The target is [ribosomal protein bS18]-alanine N-acetyltransferase from Eubacteriales.

Target sequence: MILIAPVNQEDIAAICEMERRFFSPPYSQSALEHEKTHPDAVFLAAREEERLVGYVLLRCLGDEGELHRIAVLPEWRGRGIALGLLANGIDLCARRGAGTIWLEVREGNAPARALYSRFGFTQEGLRKRYYEDPQEDAVIMAYRAPRGKEETPC

Starting minibinder: MRTVRLYFFLIDGGGRPRPLEAELRLEGENPEEAFEEFRQEVFERLAEGLDEEEREKFRKQLRKYFEQMKEELLEYLRNQ

Here is the predicted structure of the unmutated complex.
């Protein structure tokens, strides 16, 4: 069973390790600890028993939000964990008024782009030479959360 | 008076999603009791319909999660 819940302090070391493994540059431990308490942040962890297997970080900025990170351990992929992290993170941003979620992704990151498209993100643009190490274009994608559809009919 | 709303999402053994939004309320005098009641509420609502083996696994997992979060949540609420 996979529990998705707010990141706690004991998750930070495991998140740091995943950051170093999957991202360049990785977020530092102090940056991740800051996100854990930031009022505009949505920072969720996915756990199987006591093992951290994934996380998502968003920022809610008025009527828009930004997806900053999503990662799932390779051995846990294909089980709906990344989609669950996205769904819950985006729903929390939407409840705070952020009806549109934006992201940037490396053009060559086919797995991430496929995940975002499957979730319902659409390509909105391209930024030339946006990334470094190596230099690479960014694909800009957006998701629009349905508004007012969660009204109780009865 | 002082509250925090937490969101949980359980993917059960069959891959089915179980969302929960729950609110922890501190009423000044008994923060430990309020926390224990909250933990029990989260368990019962998320564990509904799980078989006995899954319930026991989830009980242990959730207890461990809340052990790690308890002091942080109570400190946050005291500083509201």

All structures and binding outcomes here were computed, not measured, and reflect a structure prediction model's assessment of the interface.

The first design combined F38A, Y65F and Q68A. On the binder's second helix, Tyr65 lay against the target's Ala5 and Arg47 and hydrogen-bonded to its Pro6 backbone, while Gln68 bonded to its Asn8 and touched Glu10. Phe38, on the first helix, had no steady target contact. The design scored below the start, which remained the incumbent. It could not be placed confidently, and losing the tyrosine hydroxyl was only one possible cause.

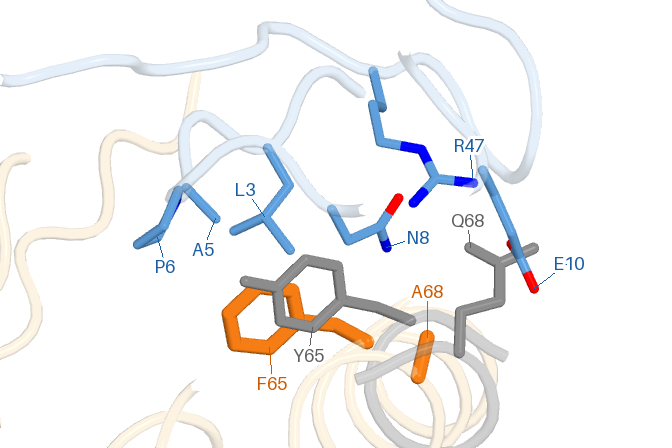
Y65F and Q68A near target Ala5, Pro6, Asn8 and Arg47, with old side chains gray, new ones orange and target residues blue. Throughout, dashed lines are the polar contacts of just the one model drawn; the text follows the consensus of the predictions, so the two can differ.

Next came F8M, I11S and K57E. On the binder's first strand, Phe8 touched target Ala5, and Ile11 paired backbones with target Ile2 while touching it and Ile81. Lys57, on the second helix, grazed target Met1. This was a poorer predicted binder. Its placement was uncertain, perhaps because serine gave up nonpolar contact, though no mutation could be singled out.

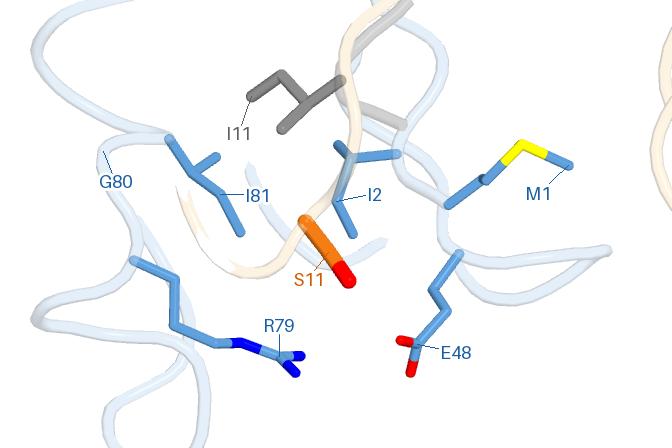
I11S laid onto the earlier pose, near target Ile2 and Ile81.

F8A, F9L and E72K changed Phe8 and two other binder residues. Phe9 paired backbones with target Ile4 and rested on it and Asn88, while Glu72, on the second helix, formed a salt bridge with target Lys36. The design came out far behind in the prediction. No reliable pose emerged; lost aromatic packing and repulsion between lysines were both plausible causes.

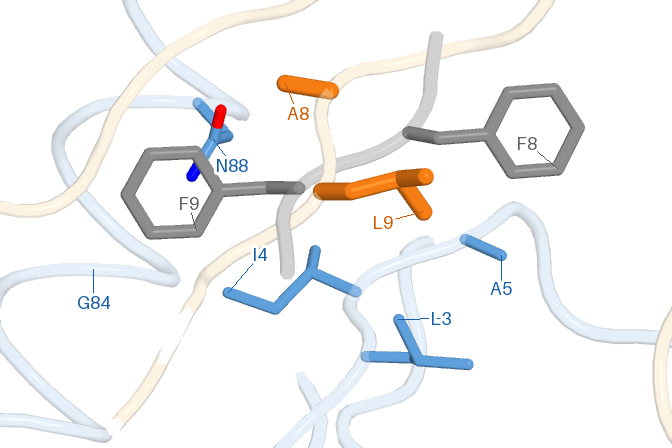
F9L and F8A near target Ile4, Ala5 and Asn88.

Another design carried R16K, Q61M and Q68S. Arg16, on the binder's second strand, had no lasting target contact. On the second helix, Gln61 hydrogen-bonded to the backbone of target Arg47 and Glu49, and Gln68 to target Asn8. It scored above the start and became the incumbent. Met61 reached the target's Met1, Leu3 and Glu49, Ser68 kept glutamine's contacts, and Lys16 stayed uninvolved. Methionine's nonpolar packing seemed the likeliest benefit, but it was not tested alone.

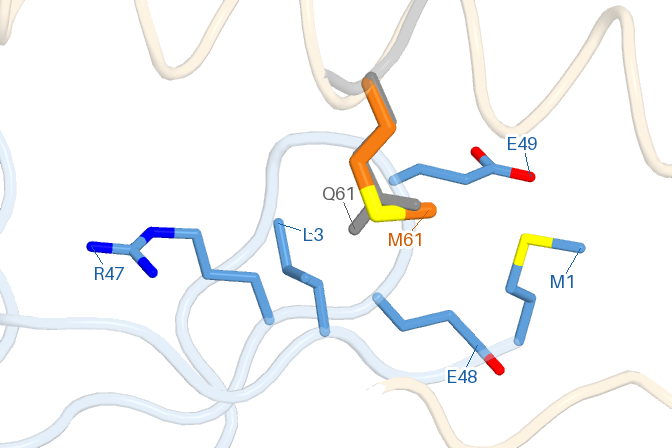
Q61M among target Met1, Leu3, Arg47 and Glu49.

M61Y replaced that methionine, which lay against target Met1, Leu3 and Glu49. The prediction put it behind the incumbent. Tyrosine added contact with target Arg47 and a bond to the Glu49 backbone but lost Met1, suggesting that a flexible nonpolar chain suited this patch better than a rigid ring.

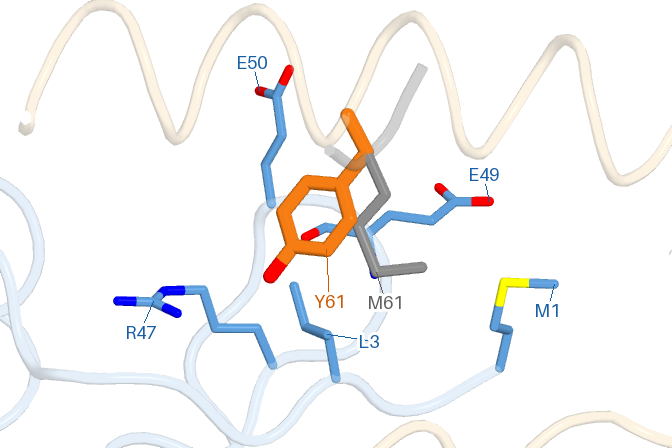
M61Y near target Met1, Leu3, Arg47 and Glu49.

K64R altered a second-helix lysine that formed a salt bridge with target Glu50. It scored about level with the incumbent and was not kept. Arginine still touched Glu50 but bridged to target Glu10, apparently an even trade.

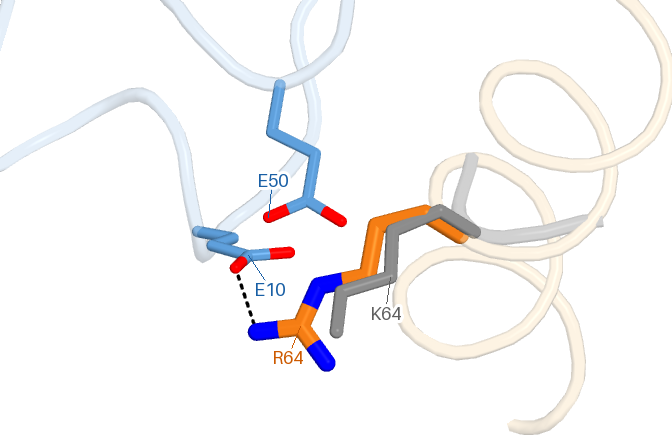
K64R with target Glu10 and Glu50.

Y65P removed the binder ring that met the target's Ala5, Pro6 and Arg47. The result was a far poorer predicted binder, with no dependable pose. Proline could supply neither the ring's packing nor its hydroxyl, and probably disrupted the helix too.

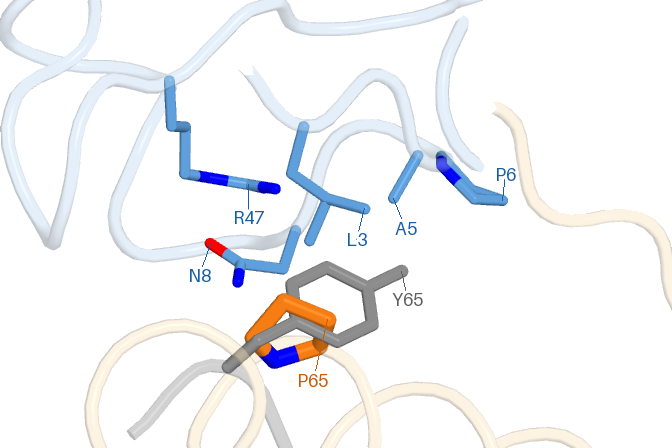
Y65P near target Ala5, Pro6 and Arg47.

I11V shortened the first-strand residue that paired with and leaned on target Ile2. It scored below the incumbent. Valine preserved both interactions, so the contacts did not explain the drop.

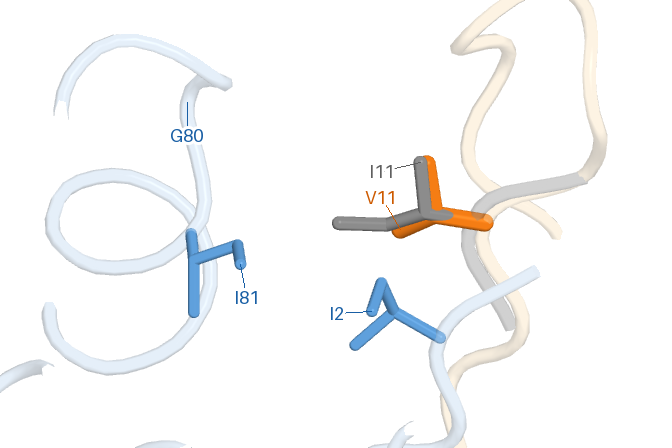
I11V near target Ile2 and Ile81.

One position along, D12E lengthened an aspartate that only brushed target Met1. This design came out behind in the prediction. Glutamate touched Met1 more fully, and binder Tyr7 and Phe8 gained contacts, but binder Leu10 lost target Leu3. The strand may have settled less favorably.

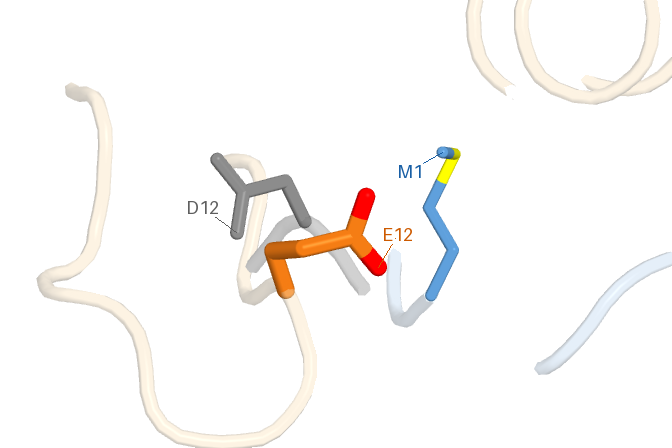
D12E beside target Met1.

S68E changed the helix serine that bonded to target Asn8 and touched Glu10. It made a poorer predicted binder. Glutamate kept the bond and added a salt bridge to target Arg47, but repulsion from nearby Glu10 probably outweighed that gain.

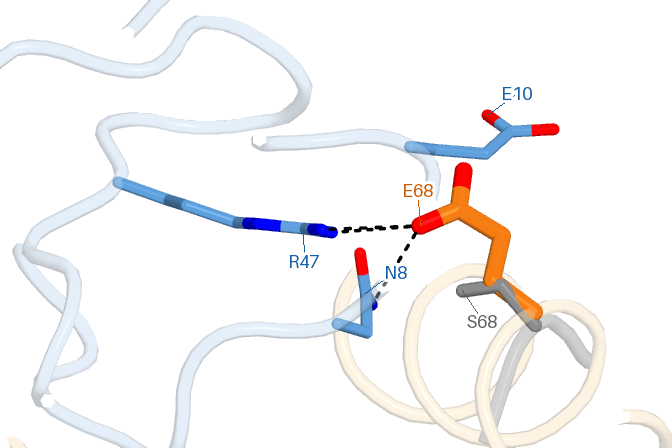
S68E with target Asn8, Glu10 and Arg47.

S68A took the hydroxyl off the same serine. The design scored about even with the incumbent, and serine stayed. Alanine still touched target Glu10 without bonding to Asn8, implying that this hydrogen bond contributed little.

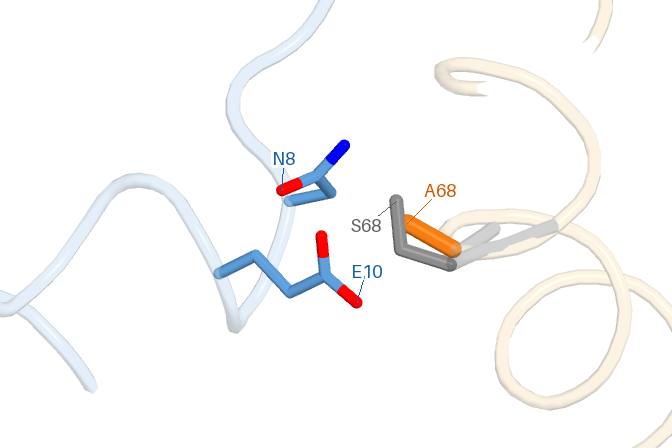
S68A beside target Asn8 and Glu10.

L10K, L50W and M61E all surrounded target Met1. The binder's strand residue Leu10 and helix residue Met61 touched both it and target Leu3, while Leu50 skimmed it from a loop. Together the mutations scored far below the incumbent. The complex was not confidently modelled; two new charges at a nonpolar patch were a likely cause, though the bulky tryptophan could have contributed.

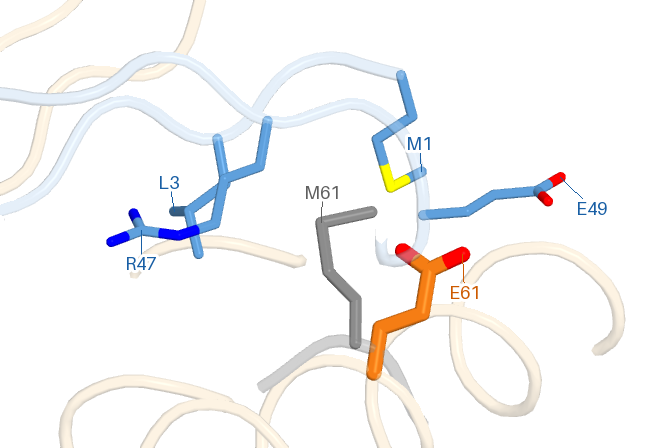
M61E laid onto the earlier pose, near target Met1, Leu3 and Glu49.

E72Y replaced the helix glutamate that bridged to target Lys36 and bonded to the target's Gln9 backbone. In the prediction, it fell behind. Tyrosine made only glancing contact with target Thr37, so the missing polar interactions probably accounted for the loss.

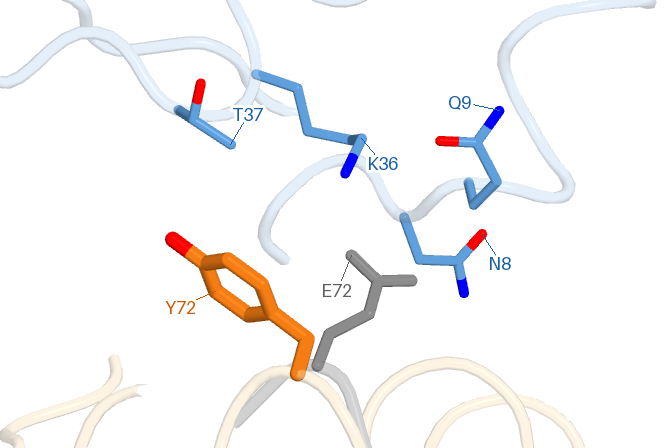
E72Y near target Gln9, Lys36 and Thr37.

P17N changed a second-strand proline that had no consistent target contact. This was a far better predicted binder and became the incumbent. Asn17 hydrogen-bonded to target Asn88, and binder Phe9 gained contact with target Leu92. The new bond, perhaps helped by a less constrained backbone, seemed to outweigh losing binder Glu21's salt bridge to target Arg95 and binder Leu10's contact with target Leu3.

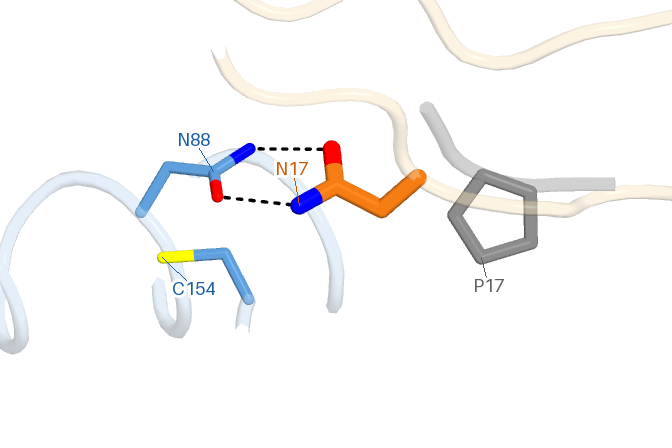
P17N with target Asn88 and Cys154.

F9S removed the first-strand ring that now rested on target Ile4, Asn88 and Leu92. The design came out ahead in the prediction and was carried forward. Serine preserved the backbone pairing with Ile4 and hydrogen-bonded to Asn88, while binder Tyr7 gained its own bond to Asn88 and contact with target Leu44. The small polar side chain apparently suited Asn88 and made room for the tyrosine.

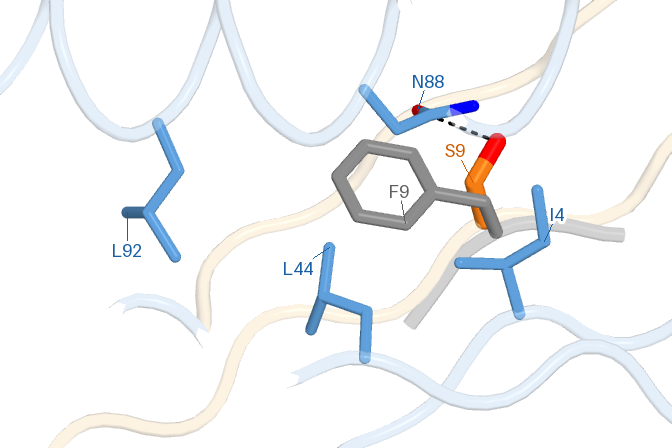
F9S among target Ile4, Leu44, Asn88 and Leu92.

S9F, K64R and E72D then changed the binder residues meeting target Asn88, Glu50 and Lys36, respectively. The combination scored below the incumbent. Arg64 bridged to Glu50 and Asp72 kept glutamate's contacts, but binder positions 7 and 9 both lost their bonds to Asn88. With F9S already tested alone, the returning ring was the likeliest cause.

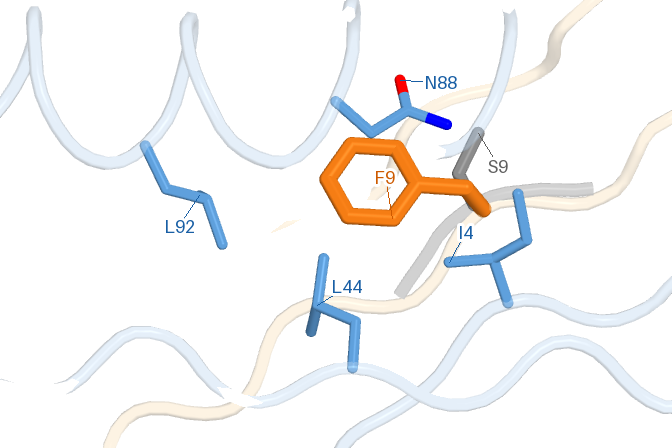
S9F among target Ile4, Leu44, Asn88 and Leu92.

F38A, by itself, trimmed the first-helix phenylalanine that made no steady target contact. It was a poorer predicted binder. Alanine also stayed off the target, yet binder Phe8, Met61 and Tyr65 lost touch with target Pro6, Met1 and Leu3, respectively. Phe38 may have supported the fold that positioned them.

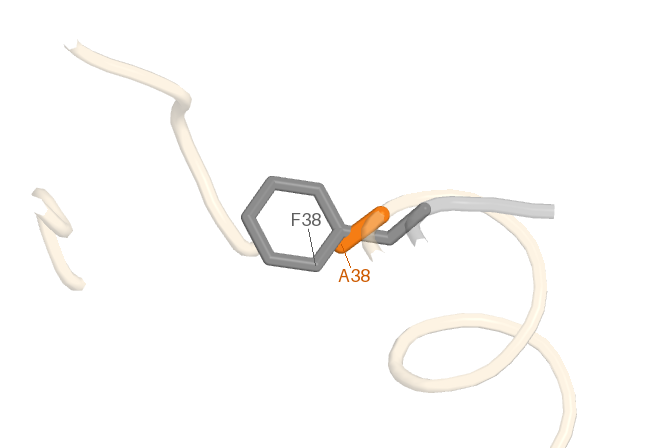
F38A, with no target residue close enough to draw.

F8R put a charge in place of the first-strand ring covering target Ala5 and Pro6. The prediction placed it far behind the incumbent. No trustworthy pose resulted, and arginine was presumably a poor match for that nonpolar surface.

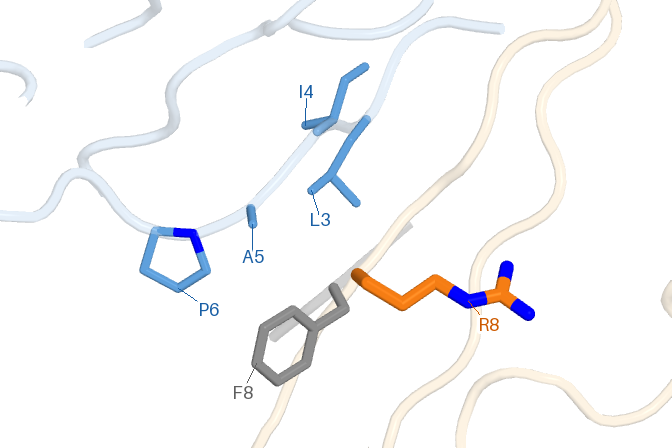
F8R near target Leu3, Ile4, Ala5 and Pro6.

P19R replaced a second-strand proline that lightly touched target Asn88, Asp91 and Arg95. It scored below the incumbent. Arginine only grazed target Ala87, Asn88 and Asp91. Among other shifts, binder Asn17 lost its bond to Asn88, which may explain the decline.

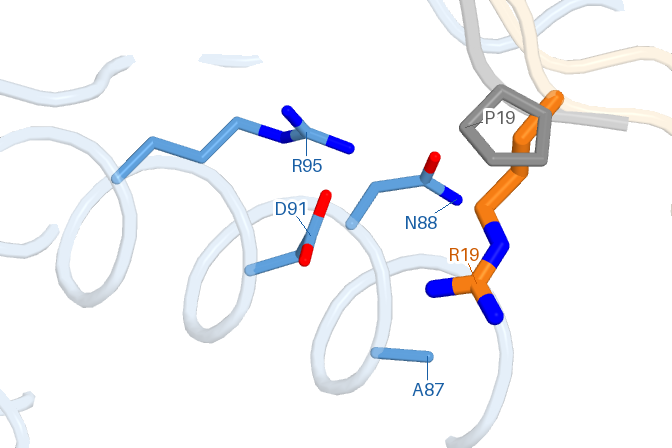
P19R near target Ala87, Asn88, Asp91 and Arg95.

The best design overall carried F9S, R16K, P17N, Q61M and Q68S. It was a far better predicted binder than the start, with a confidently modelled interface.

Final sequence: MRTVRLYFSLIDGGGKNRPLEAELRLEGENPEEAFEEFRQEVFERLAEGLDEEEREKFRKMLRKYFESMKEELLEYLRNQ

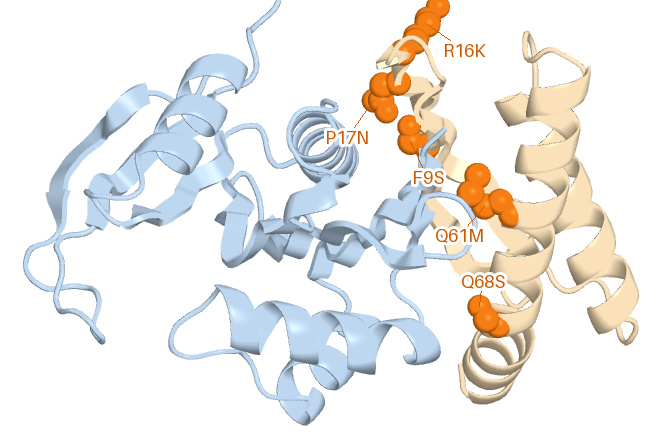
The final complex, with the target pale blue, the binder pale orange and side chains that differ from the start as orange spheres.

For this target, the predictions favored a binder strand pairing through positions 9 and 11 with the backbone of target Ile4 and Ile2. Along it, they preferred an aromatic Phe8 over target Ala5 and Pro6, isoleucine at 11 and aspartate at 12. The clearest gains centered on target Asn88, where a small polar Ser9 joined binder Asn17 and Tyr7 in offering hydrogen bonds.

On the binder's second helix, the predictions favored a flexible, nonpolar Met61 against target Met1 and Leu3, the Tyr65 ring against target Ala5 and Arg47, and an acid at 72 facing target Lys36. Position 64 accepted lysine or arginine, and 68 serine or alanine. They argued against charges on the target's nonpolar N-terminal patch, an acid beside its Glu10, and, in the binder, a bulky ring at 9, arginine at 19, proline at 65 or trimming Phe38.